# Reading an Acidic Surface: A Minibinder Against a dUTPase

An aspartate sits on a loop of the target, near a proline, a valine and a leucine, putting negative charge beside nonpolar surface. It belongs to deoxyuridine 5'-triphosphate nucleotidohydrolase from Halomicroarcula, here paired with a 94-residue helical minibinder. All structures and binding effects that follow are computed, not measured in a laboratory.

Target sequence: MFKSGQFVAERLDDLTGAQIQPNGVDLRLGAVYEQVEPGRIGREGKTVGDRREVEPEDGVYALDVGGYIVEYGDRVVIPEGHVGFLYPRSSLLRNSCMLDTAVWDAGYEGRGEGLLEVHHPIELEAGARIAQLVLAEAAHEGTYEGSYQGENLE

Starting binder: GDPGDAMFRVPMPPAQRRRWLRHFRRRRQHIPEVMAAARGRIADNARRRRSGEASSDAELAEADASDATNRAWLRYLRREQRKTRRRLRLVEAQ

Co-folded model of the target and the binder:
């Protein structure tokens, strides 16, 4: 069962009214990064390539075609008994951008990250609503114990 | 040409033009730095092979995989560099 936007909003702090939507909560853009080093995914280990923060000009990111890692400006908490999914706002899709994310496990807390695919140049204002977090009730065996717990909270 | 170039052939308001100029000028400066780092990693692996610091089958395979990855990264970066130079010229010509 997918939860209402009000249900999702009650698990988050410091939201504006515009962020609360009927079926989820819109998350704001916090930061943008580019990869500057390749990563590697092996059978038994992984490395994530190093990255460089893209600095905005007058609060605006001018992004050319490419892949970017975005950090959301909102702390997300995935409650027990639920799984989180993040979908792009339609305005990104209508501007030839896609926003991809992994499954967000129960117990995760952090300002999460996602992949922004830019297929046509775009300008994004810092703090703009770019994605929507939705929560669904789901069975799980244990809670998030991954390496990104608590990420980007400082 | 590249379909994404069309936006940059059309004159922009001064503030928008300034933002894109800074973006492309930063990329022109940064891409060579990232390329130099990738070339450095390839050179370091060559040194490790010569010194015997990488000598076991596993160590040599790891260095080979790293080199293949960095060479693919360099090909990507060269394309990005050409695109950046082209778009910078377009915005500057406005």

That aspartate is Asp64, one of several acidic residues on this face of the target. The binder lays its second helix across the site, with the first and third helices adding contacts. Every edit is made in the binder, and each mutant is compared with the running best, initially the starting design.

## 1. R19K/E33Q

What happens when the second helix takes two conservative edits, R19K/E33Q?

Result: Predicted affinity falls, and the mutant cannot be placed confidently. Binder Arg19 had rested on target Glu57 and Val60 and formed a salt bridge with Glu123, while binder Glu33 paired with target Arg52. Lysine keeps its charge but offers fewer hydrogen-bond donors, and glutamine is neutral. Either could be responsible.

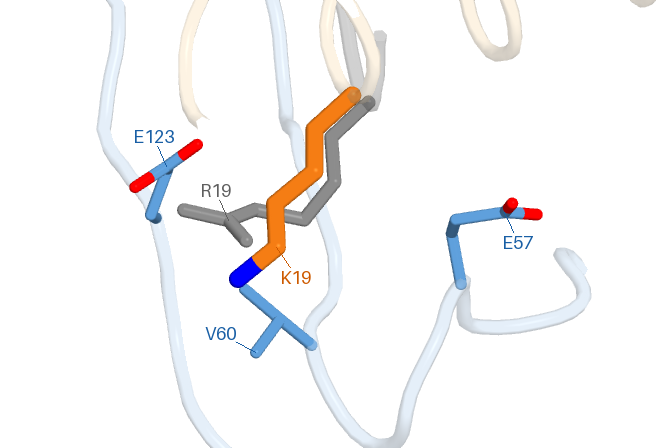
R19K is overlaid on the earlier pose, with the old side chain gray, the new one orange, and target Glu57, Val60 and Glu123 blue. Here and below, any dashes link polar atoms that lie close in one sampled model; the discussion ignores those that don't recur across predictions.

## 2. F8I/K83W

How does the binder respond to F8I/K83W, in its first and third helices?

Result: The pair is computed to be unfavorable, with no reliable pose. Binder Phe8 had lain against target Pro121, and binder Lys83 donated a hydrogen bond to the backbone of target Val65. Losing a flat ring or a flexible, charged donor might each explain this.

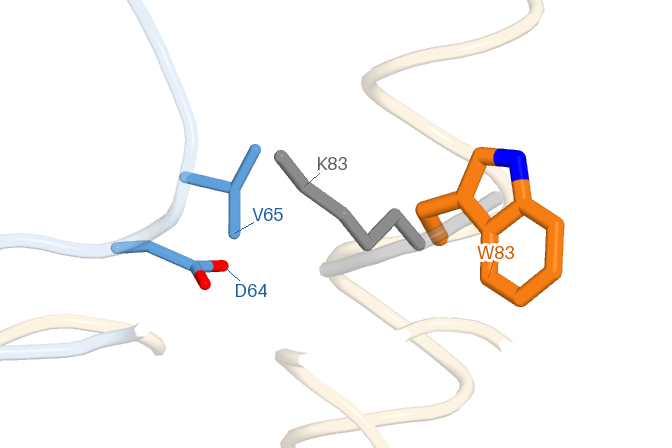
K83W is shown with target Asp64 and Val65.

## 3. H30Y

Does exchanging one ring for another with H30Y matter in the second helix?

Result: Predicted binding is essentially unchanged, and the edit is not kept. Binder His30 both touches and hydrogen-bonds to target Arg52. Tyrosine still lies against that arginine but bonds to target Glu34 instead, apparently an even trade.

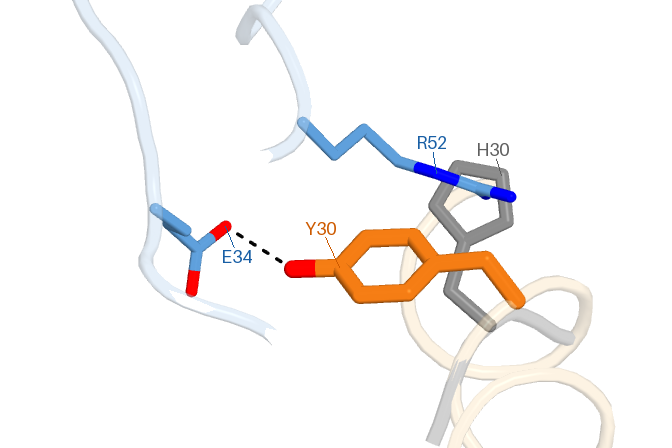
H30Y is shown with target Glu34 and Arg52.

## 4. E33R

What does a charge reversal in the second helix, E33R, do?

Result: Predicted binding is reduced, and the pose becomes uncertain. Binder Glu33 had a salt bridge to target Arg52, which another arginine would be expected to repel. Even on an acidic surface, the nearest charge may matter more than the overall one.

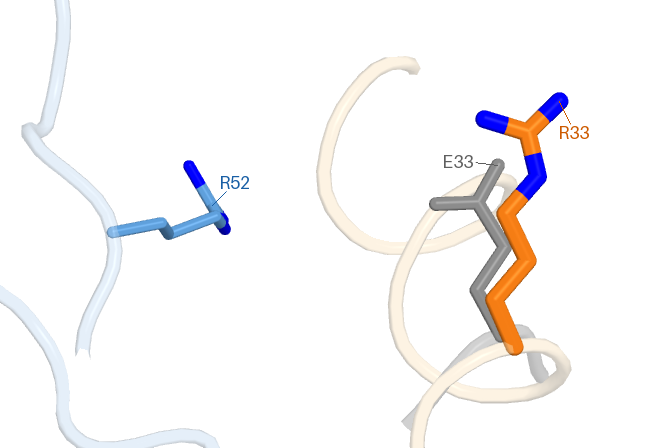
E33R is shown with target Arg52.

## 5. R87H

What follows from R87H, a shorter side chain late in the third helix?

Result: Predicted affinity rises sharply, and this mutant becomes the running best. Binder Arg87 had pressed against target Asp64 in a salt bridge, whereas histidine makes a hydrogen bond to it. Elsewhere, binder Pro3 gains contact with target Pro121 and binder Phe8 with Asp64, although binder Asp2 also comes near that like-charged aspartate. The compact histidine may let the first helix settle more closely, outweighing the lost ion pair.

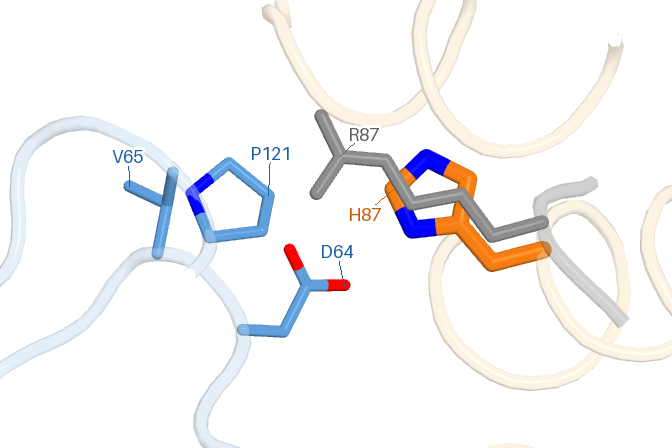
R87H is shown with target Asp64, Val65 and Pro121.

## 6. R18F/F24P

With His87 in place, how does the second helix take R18F/F24P?

Result: The combination is computed to be strongly unfavorable, and no dependable complex emerges. Binder Arg18 had salt bridges to target Glu57 and Asp58, which phenylalanine cannot make. Binder Phe24 had covered target Asp64, and proline both removes that aromatic ring and tends to kink a helix. The two effects cannot be separated.

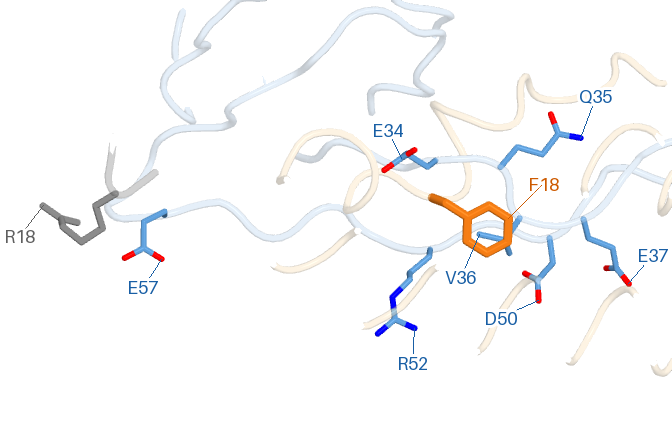
R18F is overlaid on the earlier pose, with target residues including Glu34, Arg52 and Glu57.

## 7. R41Y

What is the effect of R41Y, farther along the second helix?

Result: Predicted affinity falls steeply, leaving the binding mode unresolved. Binder Arg41 had formed a salt bridge with Glu37 on a target loop. Tyrosine can donate a hydrogen bond but carries no positive charge, which suggests that the ion pair matters at this end of the interface.

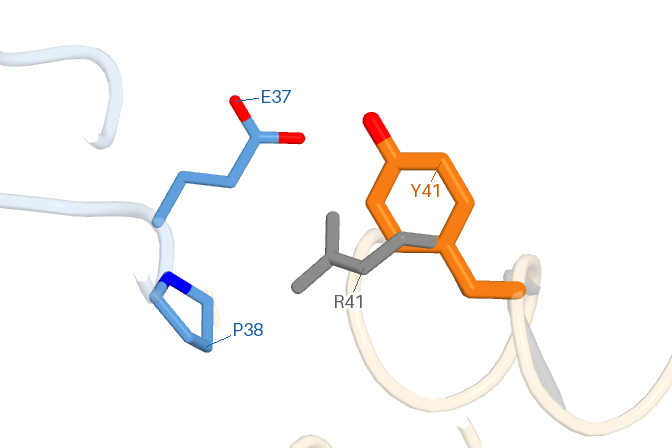
R41Y is overlaid on the earlier pose, with target Glu37 and Pro38.

## 8. G4L/R19Y

What happens with G4L/R19Y, one edit in each of the first two helices?

Result: Predicted binding is greatly reduced, with no trustworthy placement. Binder Gly4 only grazed target Pro121, and leucine may need more room than is available. Tyrosine gives up the salt bridge from binder Arg19 to target Glu123. The loss could come from either edit or both.

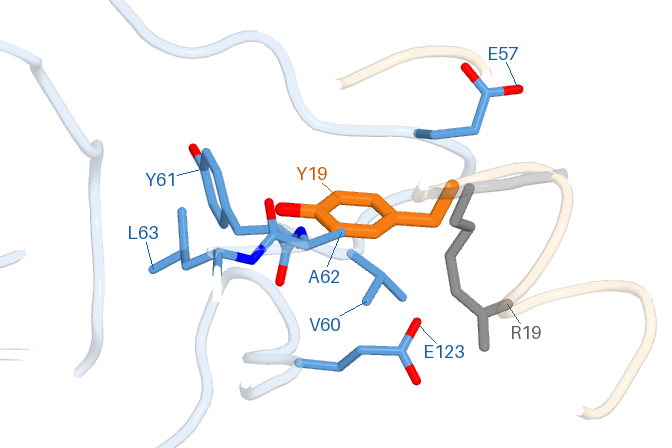
R19Y is overlaid on the earlier pose, with target residues including Glu57, Val60 and Glu123.

## 9. Q16L

How does Q16L, a nonpolar replacement early in the second helix, fare?

Result: It is computed to be highly unfavorable. Binder Gln16 touches and hydrogen-bonds to target Glu123, and leucine retains only the touch. Binder Met7 gains target His120, but the binder's Pro3, Phe8 and Arg18 lose contact with the target's Pro121, Asp64 and Asp58, respectively. A nonpolar group beside a carboxylate, together with this wider shift, may account for the drop.

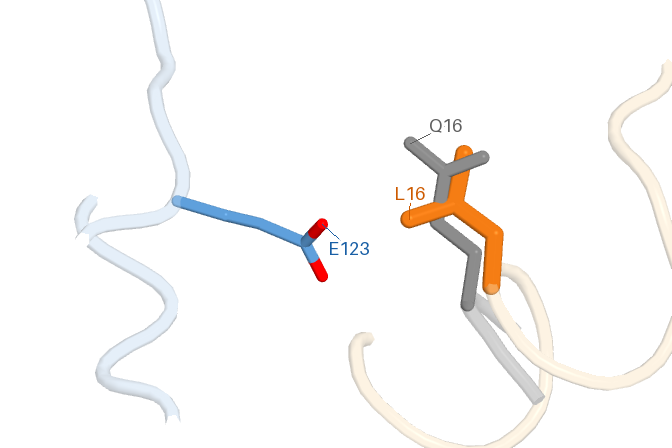
Q16L is shown with target Glu123.

## 10. F24A/R41L

What comes of shortening two second-helix side chains with F24A/R41L?

Result: Predicted affinity falls a long way, and the complex is not modelled with confidence. Alanine removes the ring that binder Phe24 laid over target Asp64, and leucine cannot pair with target Glu37 as binder Arg41 did. This agrees with R41Y, though the share due to F24A remains unknown.

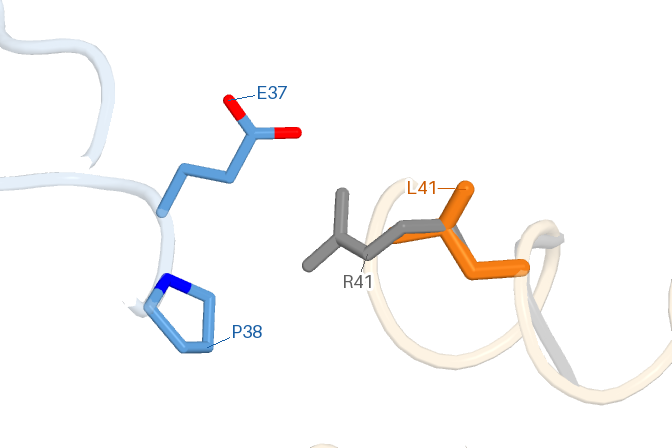
R41L is overlaid on the earlier pose, with target Glu37 and Pro38.

## 11. F8E

What does F8E, which puts a charge in the first helix, do?

Result: Predicted binding is sharply reduced, and no convincing pose remains. Binder Phe8 had spanned target Asp64 and Pro121. Glutamate probably suits neither neighbor, offering little nonpolar surface to the proline and a like charge to the aspartate.

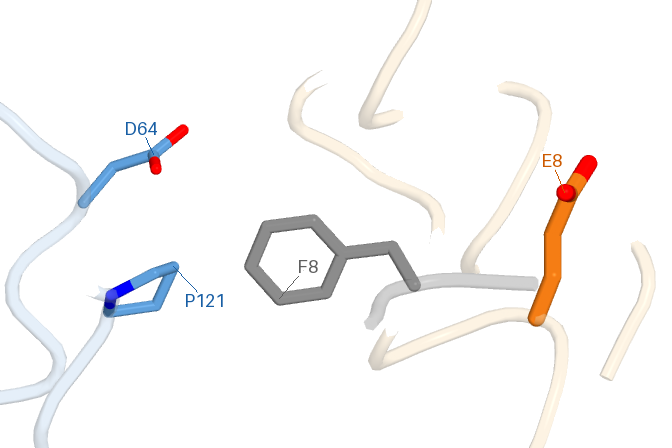
F8E is overlaid on the earlier pose, with target Asp64 and Pro121.

## 12. P3N/W20R

How do two more polar residues, P3N/W20R, affect the first and second helices?

Result: Together they are computed to be very unfavorable, and the binder's position is uncertain. Binder Pro3 had met target Val65, His120 and Pro121. Binder Trp20 had stretched across target Ala62, Leu63, Asp64, Pro121 and Glu123. Arginine matches the nearby acids in charge but may not replace so broad a ring, and asparagine could also contribute.

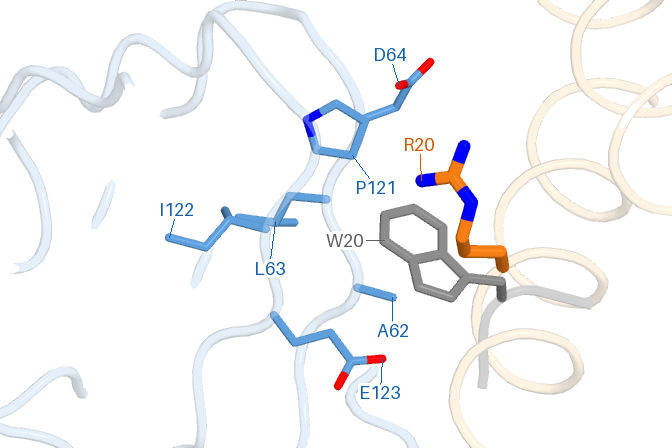
W20R is shown with target Ala62, Leu63, Asp64, Pro121, Ile122 and Glu123.

## 13. W20I/H87D

What about W20I/H87D, in the second and third helices?

Result: Predicted affinity falls heavily, without a credible pose. Isoleucine is nonpolar but much smaller than binder Trp20, so it probably covers less of the patch around target Leu63 and Pro121. Aspartate puts a negative charge where binder His87 bonded to target Asp64. Neither edit is isolated here.

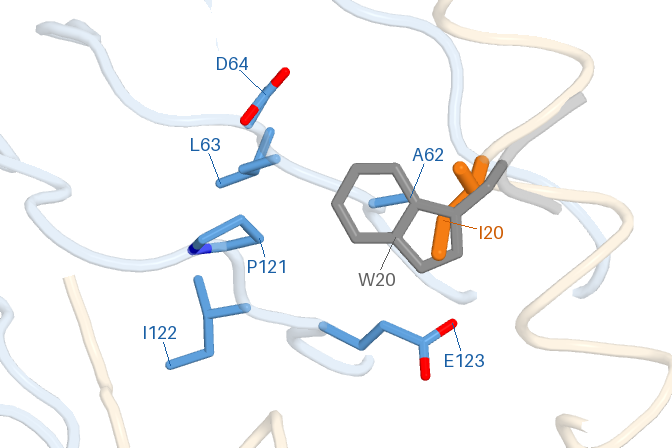
W20I is overlaid on the earlier pose, with target residues including Leu63, Asp64 and Pro121.

## 14. R19D

What does R19D alone do in the second helix?

Result: Predicted binding is much reduced, and the model finds no secure placement. Binder Arg19 had reached over target Glu57 and Val60 and paired with Glu123. Aspartate is short and likely repelled by both glutamates. The earlier lysine and tyrosine mutants also fit a preference for arginine, although each carried a second edit.

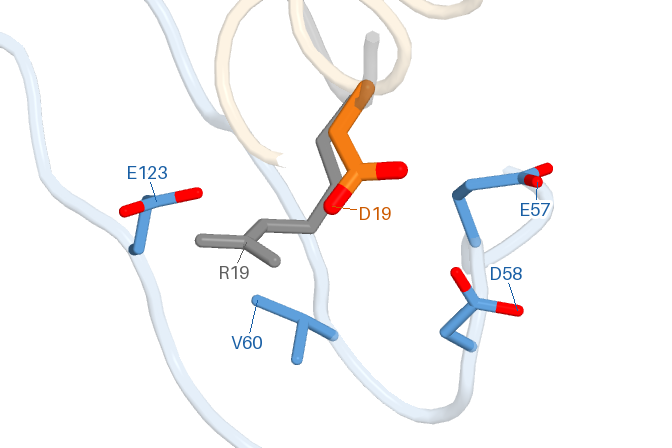
R19D is overlaid on the earlier pose, with target Glu57, Asp58, Val60 and Glu123.

## 15. M7F/R22K

How does the design respond to M7F/R22K, in the first and second helices?

Result: Predicted binding is improved, and both edits enter the running best. Binder Met7 was touching target Pro121, while phenylalanine reaches His120 as well. Binder Lys22 preserves arginine's packing and salt bridge with target Glu57. Binder Pro3 loses target Pro121, and binder Arg26 loses its hydrogen bond to the backbone of target Glu55. The added ring contact is a plausible source of the gain, but only the pair is tested.

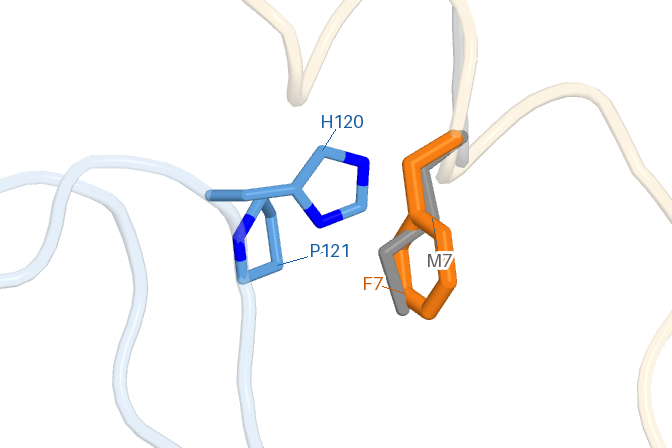
M7F is shown with target His120 and Pro121.

## 16. K22A/H23R

What happens when K22A/H23R moves a positive charge one step along the second helix?

Result: Predicted affinity rises, and this mutant takes over as the running best. Binder Ala22 still touches target Glu57 but gives up the salt bridge. Binder Arg23 keeps histidine's packing and backbone hydrogen bond with target Ala62, adding contact with Val54 and a salt bridge to Glu34. The charge may be better used here, though neither edit can take sole credit.

Binder Gln16 also loses its hydrogen bond to target Glu123, so that bond alone probably does not explain Q16L.

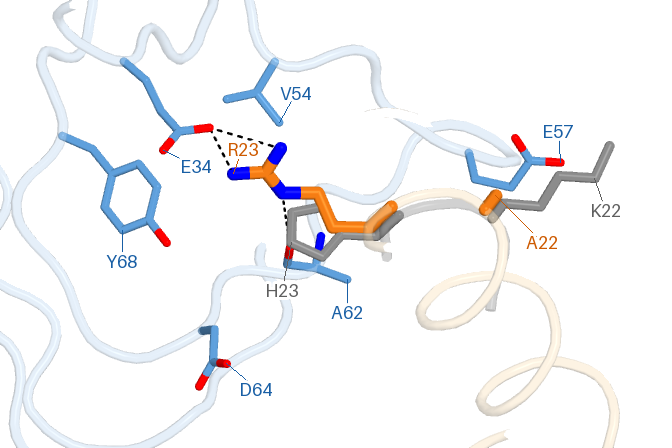
K22A/H23R is shown with target residues including Glu34, Val54, Glu57 and Ala62.

## 17. K83R

Does K83R, one basic residue for another in the third helix, make a difference?

Result: The edit is computed to be about neutral, so lysine stays. Binder Arg83 keeps the hydrogen bond to the backbone of target Val65 and adds a salt bridge to target Asp64. The contacts do not explain why that addition brings no clear gain.

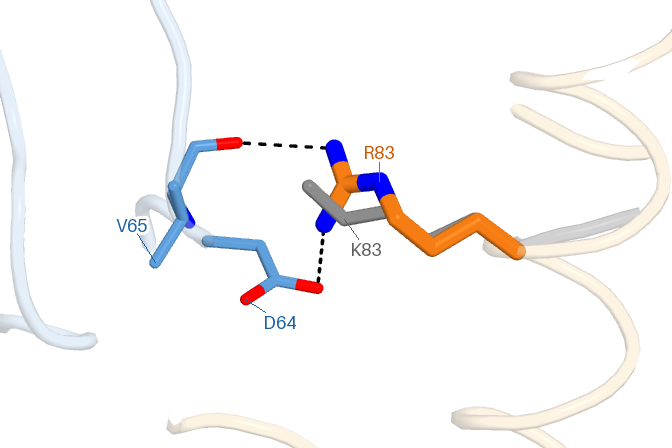
K83R is shown with target Asp64 and Val65.

## What the target wants

The best design overall is mutant 16, carrying M7F/R22A/H23R/R87H relative to the start. Its predicted binding is greatly improved, and its interface is modelled confidently.

Final binder: GDPGDAFFRVPMPPAQRRRWLARFRRRRQHIPEVMAAARGRIADNARRRRSGEASSDAELAEADASDATNRAWLRYLRREQRKTRRHLRLVEAQ

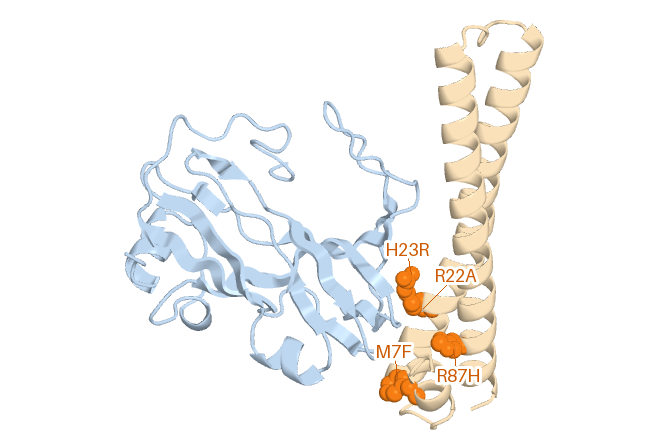
The final complex has the target in pale blue, the binder in pale orange, and side chains that differ from the start as orange spheres.

The predictions favor broad rings over the target loops bearing Asp64 and Pro121, supplied by the binder's Phe7, Phe8, Trp20 and Phe24. Of these, only Phe8 is tested alone. The binder's Trp73 covers target Gln35 through Pro38, but is never varied.

Among the polar positions, they favor binder arginines at 19, 23 and 41, facing target Glu123, Glu34 and Glu37, with the unedited Arg26 and Arg27 adding further salt bridges. Beside target Asp64, histidine is preferred to arginine at binder position 87, and beside target Glu123, glutamine is preferred to leucine at position 16. There is some latitude in the binder: position 22 can do without a charge alongside Arg23, position 30 accepts histidine or tyrosine, and position 83 accepts lysine or arginine.

The predictions disfavor acids at binder positions 8 and 19, an uncharged residue at 41, and arginine at 33, near target Arg52. On this surface, they favor charges matched to their local partners and well-seated rings over simply adding salt bridges.